# Fitting a minibinder to an EthD domain-containing protein

The site on this EthD domain-containing protein posed a problem of mixed chemistry. Its helices presented leucine, valine and alanine among many acidic and basic side chains, so a binder had to cover nonpolar surface while leaving the nearby charges with water or a partner. The binding verdicts below rest on computed assessments of predicted structures, with nothing measured.

Target sequence: MAASSQKDILLPQPSSLLIRVSCFFRKDPSISQEEFNTYWRDTHGSLVVASKIYRDTRIQGYTQVHNTRELSKEAAEMGLSVLDFEWDACSEMYFHSWEDYRRFAASDEMRDVLGPDGAHIMGADKTVRAIVSLVDPVHREQPL

Starting binder, 63 residues: MKMSPEELEAAARKVLRILRDPADDGDMSEEDEKRYVYLYIKGYSDDPEELRRIVREVFRESR

This is the structural model for those sequences.
């Protein structure tokens, strides 16, 4: 049963968890929030998804996370210890392996295209703070 | 940071060379390549007509 032997490779498994890289950065204060959101989603996001390196490293997901200071403030009033560094945006990408991330991060497209494009909307302090984590889906919401 | 027309052309050609790296047997259609190049140089110019002209010229030269 050749098809069944290929399907015996179980996914997902604890040892095959996706690696999520979360990169926090600050908006260029000279542009409006609307300008930032539009460029980030429509121009930069489209470049990332269209890049060869995105496909070649088989990125499993790309999420643009927006800081919602109003909800963070309410959460802190309820007793949650929210993140204590300033951020406006977080780019999250999901990889099958660390080697895939290394290829993505070291690629010519990142150096010469994606990185420089992202810099258009980042503040003068180009500092990126990162969280690297394994994603273990205890429950997965089914789409309708 | 805005670029001159000459700088935009150079940037577009550089990106196209990256997309067509012979080591990677590109599978991106020419239409998709044009869109990618346009999206990249859009960050360096406020003039959409200039951007479209540059994309046309760079791709005409590549053929």
């Amino acid at each position: 049963m050749a098809a069944s032997s290929q399907k015996d490779i179980l996914l997902p498994q604890p040892s095959s968890l996706l690696i999520r890289v979360s990169c926090f950065f600050r908006k260029d204060p000279s542009i409006s929030q609307e300008e930032f959101n539009t460029y980030w989603r429509d121009t930069h996001g489209s470049l990332v998804v269209a890049s060869k390196i995105y496909r070649d490293t088989r990125i499993q997901g790309y999420t643009q996370v927006h800081n919602t200071r109003e909800l963070s403030k309410e959460a802190a009033e309820m007793g949650l210890s929210v993140l204590d560094f300033e951020w406006d945006a977080c780019s999250e990408m999901y990889f099958h392996s660390w080697e895939d991330y290394r290829r993505f991060a070291a690629s010519d497209e990142m150096r010469d295209v994606l990185g420089p494009d992202g810099a258009h909307i980042m503040g003068a302090d180009k500092t990126v703070r990162a969280i690297v984590s394994l994603v273990d889906p205890v429950h997965r919401e089914q789409p309708l | 940071m805005k670029m001159s027309p000459e700088e935009l052309e150079a940037a577009a050609r550089k990106v196209l060379r990256i997309l067509r790296d012979p080591a990677d047997d590109g599978d991106m259609s020419e239409e998709d390549e044009k869109r990618y190049v346009y999206l990249y140089i859009k960050g360096y110019s406020d003039d959409p007509e200039e951007l479209r002209r540059i994309v046309r010229e760079v791709f005409r030269e590549s053929r």

A script chose the swaps. Each variant was made from the best design so far, called the reference, and compared with it.

## Helix 2 and the loop before it

The first variant combined Y36N and G43Y in the binder's helix 2. Y36 had rested against target L47, S51 and V113 and hydrogen-bonded to E109, while the G43 backbone had bonded to target H120. Modeling suggested that the pair greatly loosened binding, and no reliable placement emerged. Asparagine may have been too small and polar to replace the ring, though the two swaps were not separated.

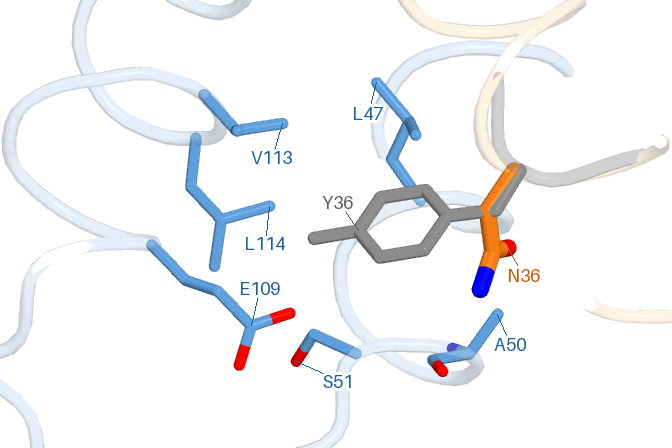
Y36N overlaid on the reference pose near target L47, S51, E109 and V113, with the old side chain gray, the new one orange and target residues blue. Only one of the repeated predictions is pictured each time, with dashes for its possible hydrogen bonds; some don't hold up in repeat predictions, and the text doesn't count them.

R35N and E50L changed a helix 2 arginine that grazed target S46 and A50 and a helix 3 glutamate with no lasting target contact. This variant was predicted to perform on par with the reference and was not kept. N35 still brushed target A50 and L50 found no partner, suggesting that neither original side chain contributed much.

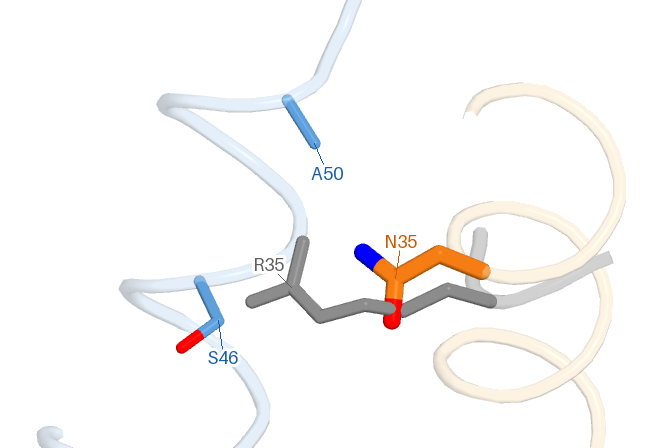
R35N beside target S46 and A50.

D27E lengthened a loop residue that formed a salt bridge with target R55, and L39Y replaced a helix 2 leucine seated against target T43, S46 and L47. Predicted binding after these swaps: sharply reduced. The binder had no convincing position. Tyrosine may have crowded the leucine's seat, or the longer acid may have disturbed the loop.

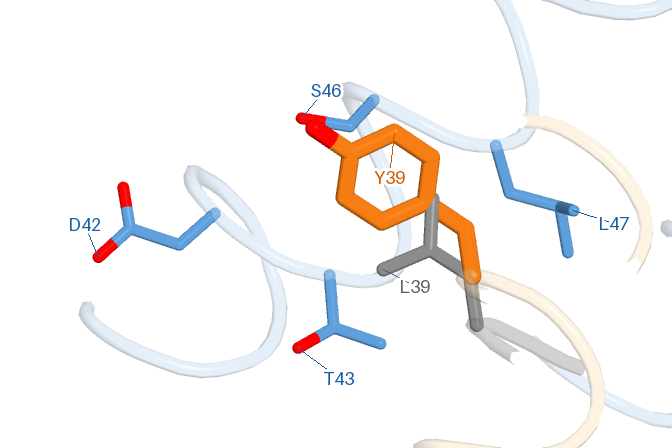
L39Y beside target D42, T43, S46 and L47.

M28E and R35L altered light contacts, those of loop residue M28 with target A50 and K52 and of R35 with target S46 and A50. The pair amounted to a large downgrade in expected binding, with no dependable complex. Since position 35 had tolerated asparagine, a charge at 28 was a plausible cause, but leucine at 35 could not be cleared.

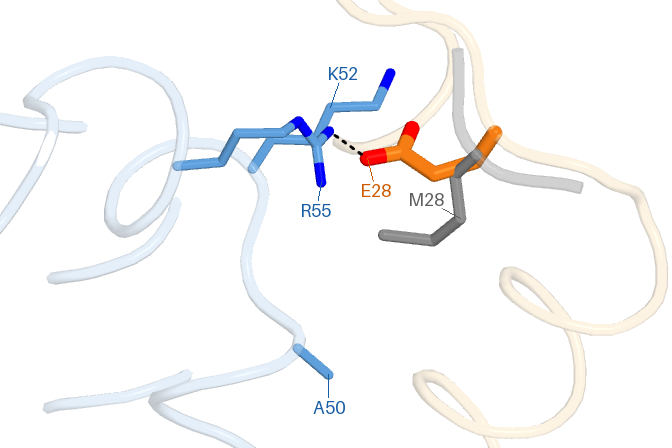
M28E beside target A50, K52 and R55.

L39H and Y40W changed neighbors in helix 2. L39 had lain against target T43, S46 and L47, while Y40 had covered target L47 and V113 and hydrogen-bonded to the D112 backbone. The calculation pointed to much looser binding and left the arrangement uncertain. A polar histidine and a bulkier tryptophan may each have fitted this largely nonpolar patch poorly.

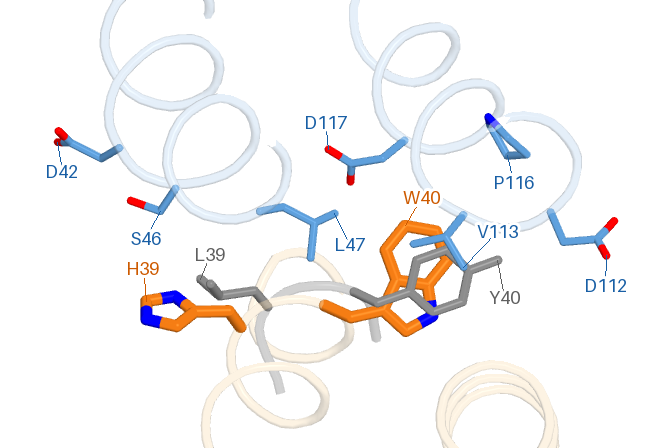
Y40W and L39H near target S46, L47, D112 and V113.

## Helix 1, the loop and their charged neighbors

L19K replaced a helix 1 leucine that leaned on target K52 and bonded to it through the backbone, while D21N neutralized a loop acid near target D108. In the prediction, this variant performed far worse than the reference. No trustworthy contacts could be read, but placing lysine beside lysine may have outweighed any relief of repulsion between the acids.

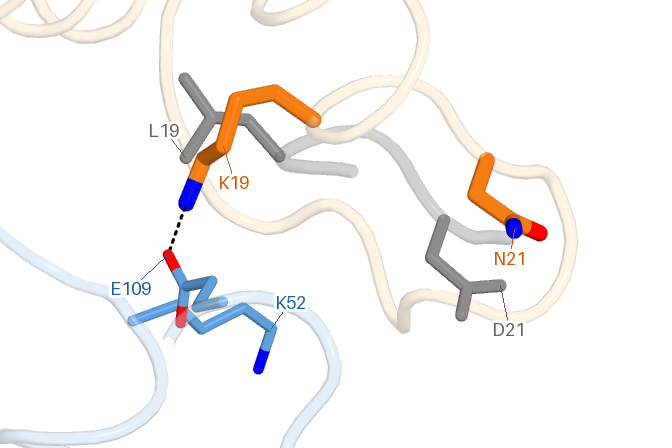
L19K and D21N with target K52 and E109.

L19Y and D24E both changed partners of target K52, which lay against L19 and formed a salt bridge with loop residue D24. Computed binding afterward: greatly reduced, with the binder's position unresolved. Because the charges were preserved, the shape at 19 or the reach of the acid at 24 probably mattered.

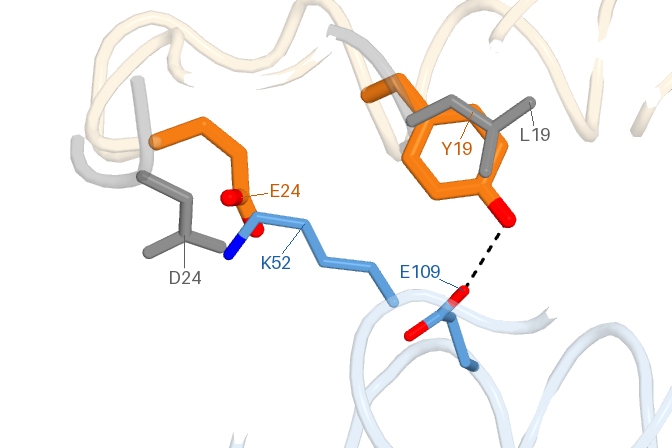
L19Y and D24E with target K52 and E109.

D27H removed the acid paired with target R55, and L39I moved the branch point of the side chain lying on target T43, S46 and L47. This counted as a downgrade to predicted binding. H27 only skimmed target K52, and I39 kept S46 and L47 but lost T43. Binder Y36 also lost target V113, and binder K42 its hydrogen bond to T43. New contacts, from binder M1 to target Y39 and from binder I18 to target D108 and E109, apparently did not make up for the missing salt bridge and altered seating of helix 2.

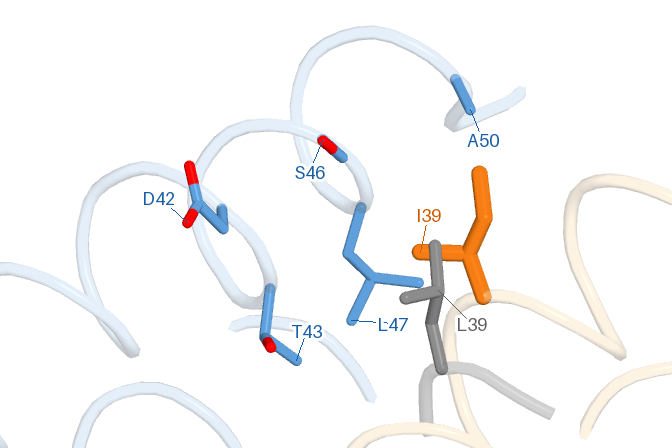
L39I beside target T43, S46, L47 and A50.

L19K was next paired with K42R, changing the leucine against target K52 and the helix 2 lysine bonded to target T43. Modeling indicated much looser binding and gave no credible complex. Every variant that replaced L19 had fared badly, which suggested a preference for leucine, although each carried a second swap.

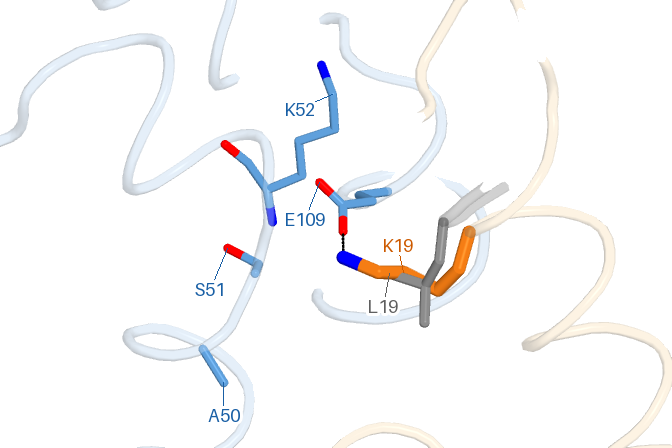
L19K near target A50, S51, K52 and E109.

## Helix 2 from target V113 to H120

D32E lengthened a helix 2 acid with no regular target partner. Y40F removed the hydroxyl from the ring that covered target L47 and V113, a residue also bonded to the D112 backbone. The variant was predicted to outperform the reference, and both swaps were carried forward. F40 kept the nonpolar contacts without the hydrogen bond, and E32 had no steady contact in this model. The bond may not have repaid the cost of taking a hydroxyl out of water, but glutamate also favors helices more than aspartate does, so either swap could have helped.

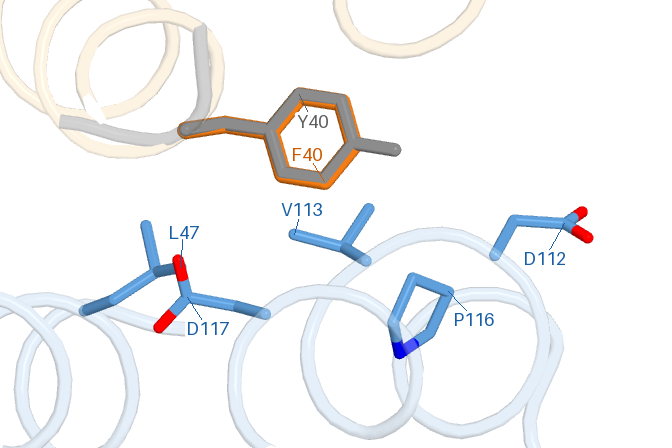
Y40F near target L47, D112, V113 and P116.

F40Y restored the hydroxyl to the ring on target L47 and V113, and K42A trimmed away the lysine bonded to target T43. Modeled binding after the pair: reduced. Y40 covered the same residues without regaining its bond to D112, and A42 no longer held any target contact. The lost lysine bond, an unpartnered hydroxyl or both could explain the decline.

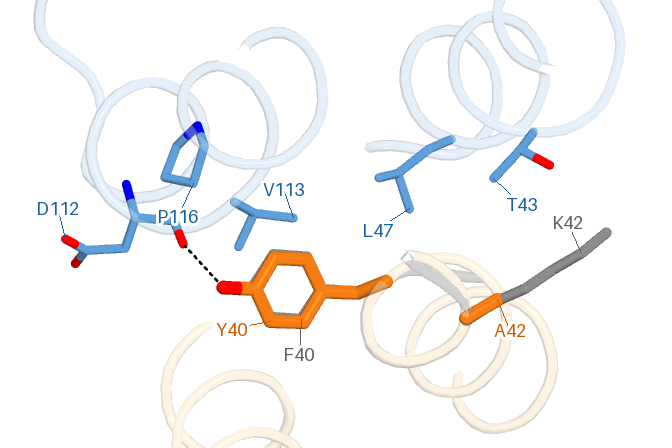
F40Y and K42A with target T43, L47, D112 and V113.

D25R reversed a loop charge near target D56, while F40V shrank the side chain on target L47 and V113. Together they were a steep downgrade in predicted binding, leaving no clear binding mode. Arginine might have been expected to suit the nearby acid, so suspicion fell on valine's short reach, though the charge reversal could also have hurt.

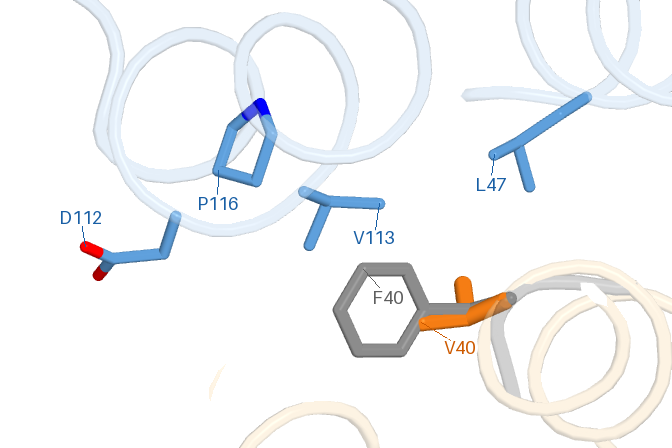
F40V near target L47, D112, V113 and P116.

R35N and G43W replaced the arginine grazing target S46 and A50 and the glycine whose backbone bonded to target H120. The modeled complex suggested essentially unchanged binding, and the reference stayed. N35 had no persistent contact, while W43 lay against target Y39 and H120. Binder Y44 gained a hydrogen bond to H120, and binder I18 reached target D108 and E109. There was evidently room for a large ring at 43, but the added contacts brought no net benefit.

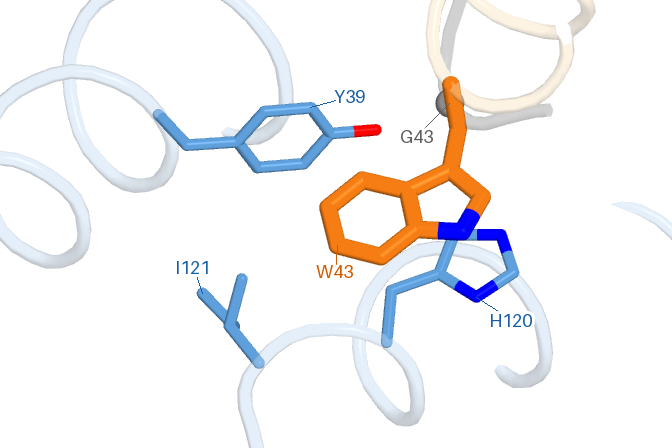
G43W beside target Y39, H120 and I121.

M1T and G43L changed the binder's first residue, which only brushed target H120, and the glycine bonded to that same histidine. This variant was computed to perform far below the reference and could not be placed reliably. The contacts did not explain why, and since tryptophan had been tolerated at 43, bulk alone was an unlikely reason.

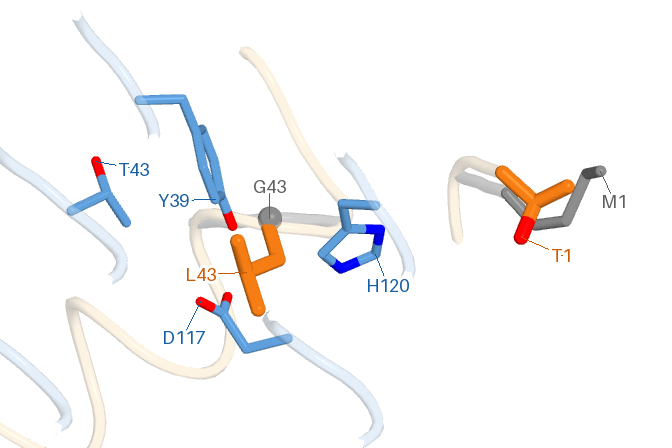
G43L and M1T overlaid on the reference pose near target Y39, T43, D117 and H120.

## The loop near target D56, and helix 3

D27W and M28F put aromatic rings in the loop. In this reference, D27 made only glancing contact with target R55, and M28 rested on target K52. Expected binding after the swaps: much reduced. W27 made a backbone hydrogen bond to R55, and F28 spread over target S51, K52 and R55. However, binder L19 no longer leaned on K52, and binder G43 lost its bond to target H120. The rings may have won local contact by shifting the rest of the binder.

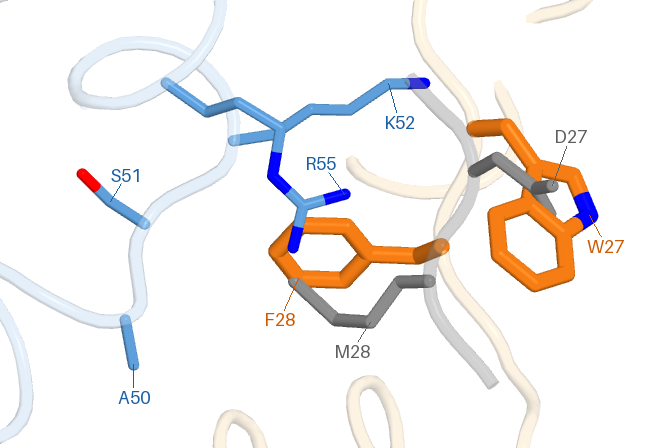
M28F and D27W with target A50, S51, K52 and R55.

G26S added a hydroxyl side chain at a loop position that skimmed target K52 and R55, and F59I changed a helix 3 residue with no stable target contact. The pair was an upgrade to predicted binding and entered the reference. S26 hydrogen-bonded to target D56 and, through its backbone, to K52, while binder M28 gained contact with target S51. Serine plausibly anchored a flexible loop, although an effect of I59 on the binder's fold could not be excluded.

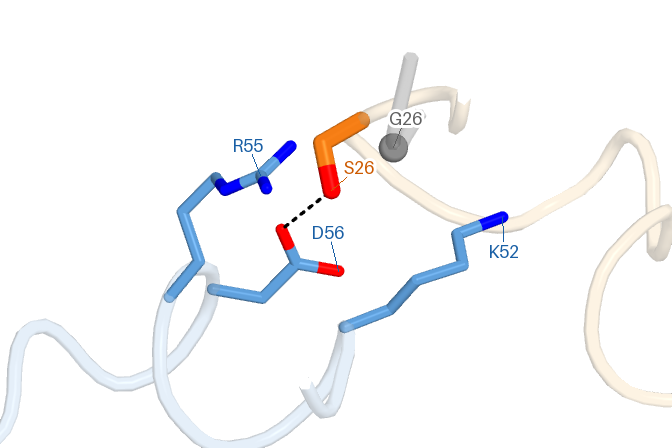
G26S beside target K52, R55 and D56.

R52A and S62A shortened two side chains in the binder's helix 3, neither consistently touching the target. The model suggested no real change in binding, and the swaps were not kept. The alanines made no lasting contact either, as would be expected for positions outside the interface.

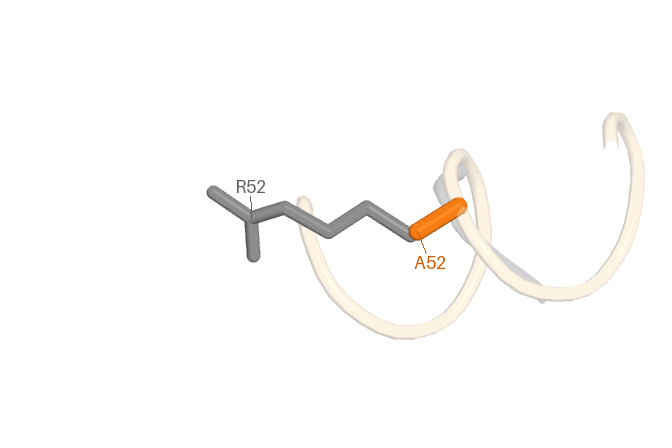
R52A on the binder, with no target residue close enough to draw.

D25E lengthened a loop acid that by now formed a salt bridge with target R103 while lying against the like-charged D56. It came with E50L, at a helix 3 position without a target partner. The variant was predicted to perform better than the reference, and both swaps were kept. E25 retained those contacts and added a backbone hydrogen bond to D56, while L50 stayed off the target. The longer acid may have let the backbone settle while still reaching R103. E50L had earlier been part of a neutral pair, which supported this reading without proving it.

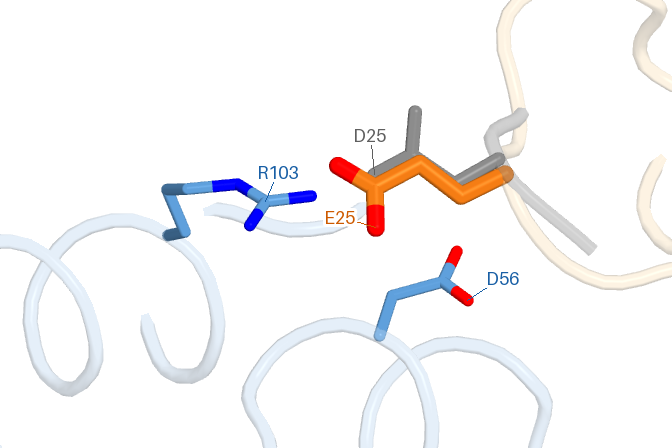
D25E with target D56 and R103.

## The interface as a whole

The best design overall carried D25E, G26S, D32E, Y40F, E50L and F59I. It was predicted to bind far better than the start, with a confidently modeled interface.

Final sequence: MKMSPEELEAAARKVLRILRDPADESDMSEEEEKRYVYLFIKGYSDDPELLRRIVREVIRESR

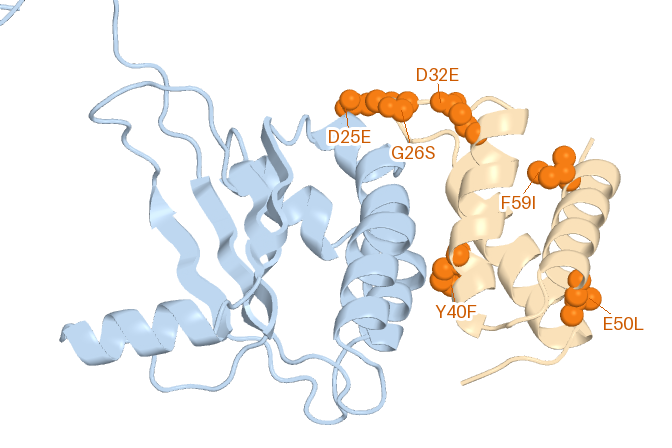
The final complex, with the target pale blue, the binder pale orange and side chains that differ from the start as orange spheres.

The predictions favored a closely fitted nonpolar center on helix 2. Binder Y36 covered target L47, A50, S51 and V113 and bonded to E109, leucine at 39 met target T43, S46 and L47, and phenylalanine at 40 lay on V113. Beside them, binder K42 bonded to target T43, and binder G43 and Y44 held target H120. From helix 1, V15 and I18 added packing, K14 paired with target D112, and the L19 backbone bonded to target K52.

Along the charged rim, the models favored polar groups of suitable reach: binder D24 for target K52, E25 for target R103, S26 for target D56 and, in the final complex, E32 for target R55. Uncharged M28 lay against target S51 and K52.

Because swaps came in pairs, the warnings remained tentative. The predictions disfavored variants that replaced L19 or L39, removed the ring at 36 or 40, or put an acid at 28 or aromatic bulk at 27 and 28. Extra contacts offered little when established ones were lost.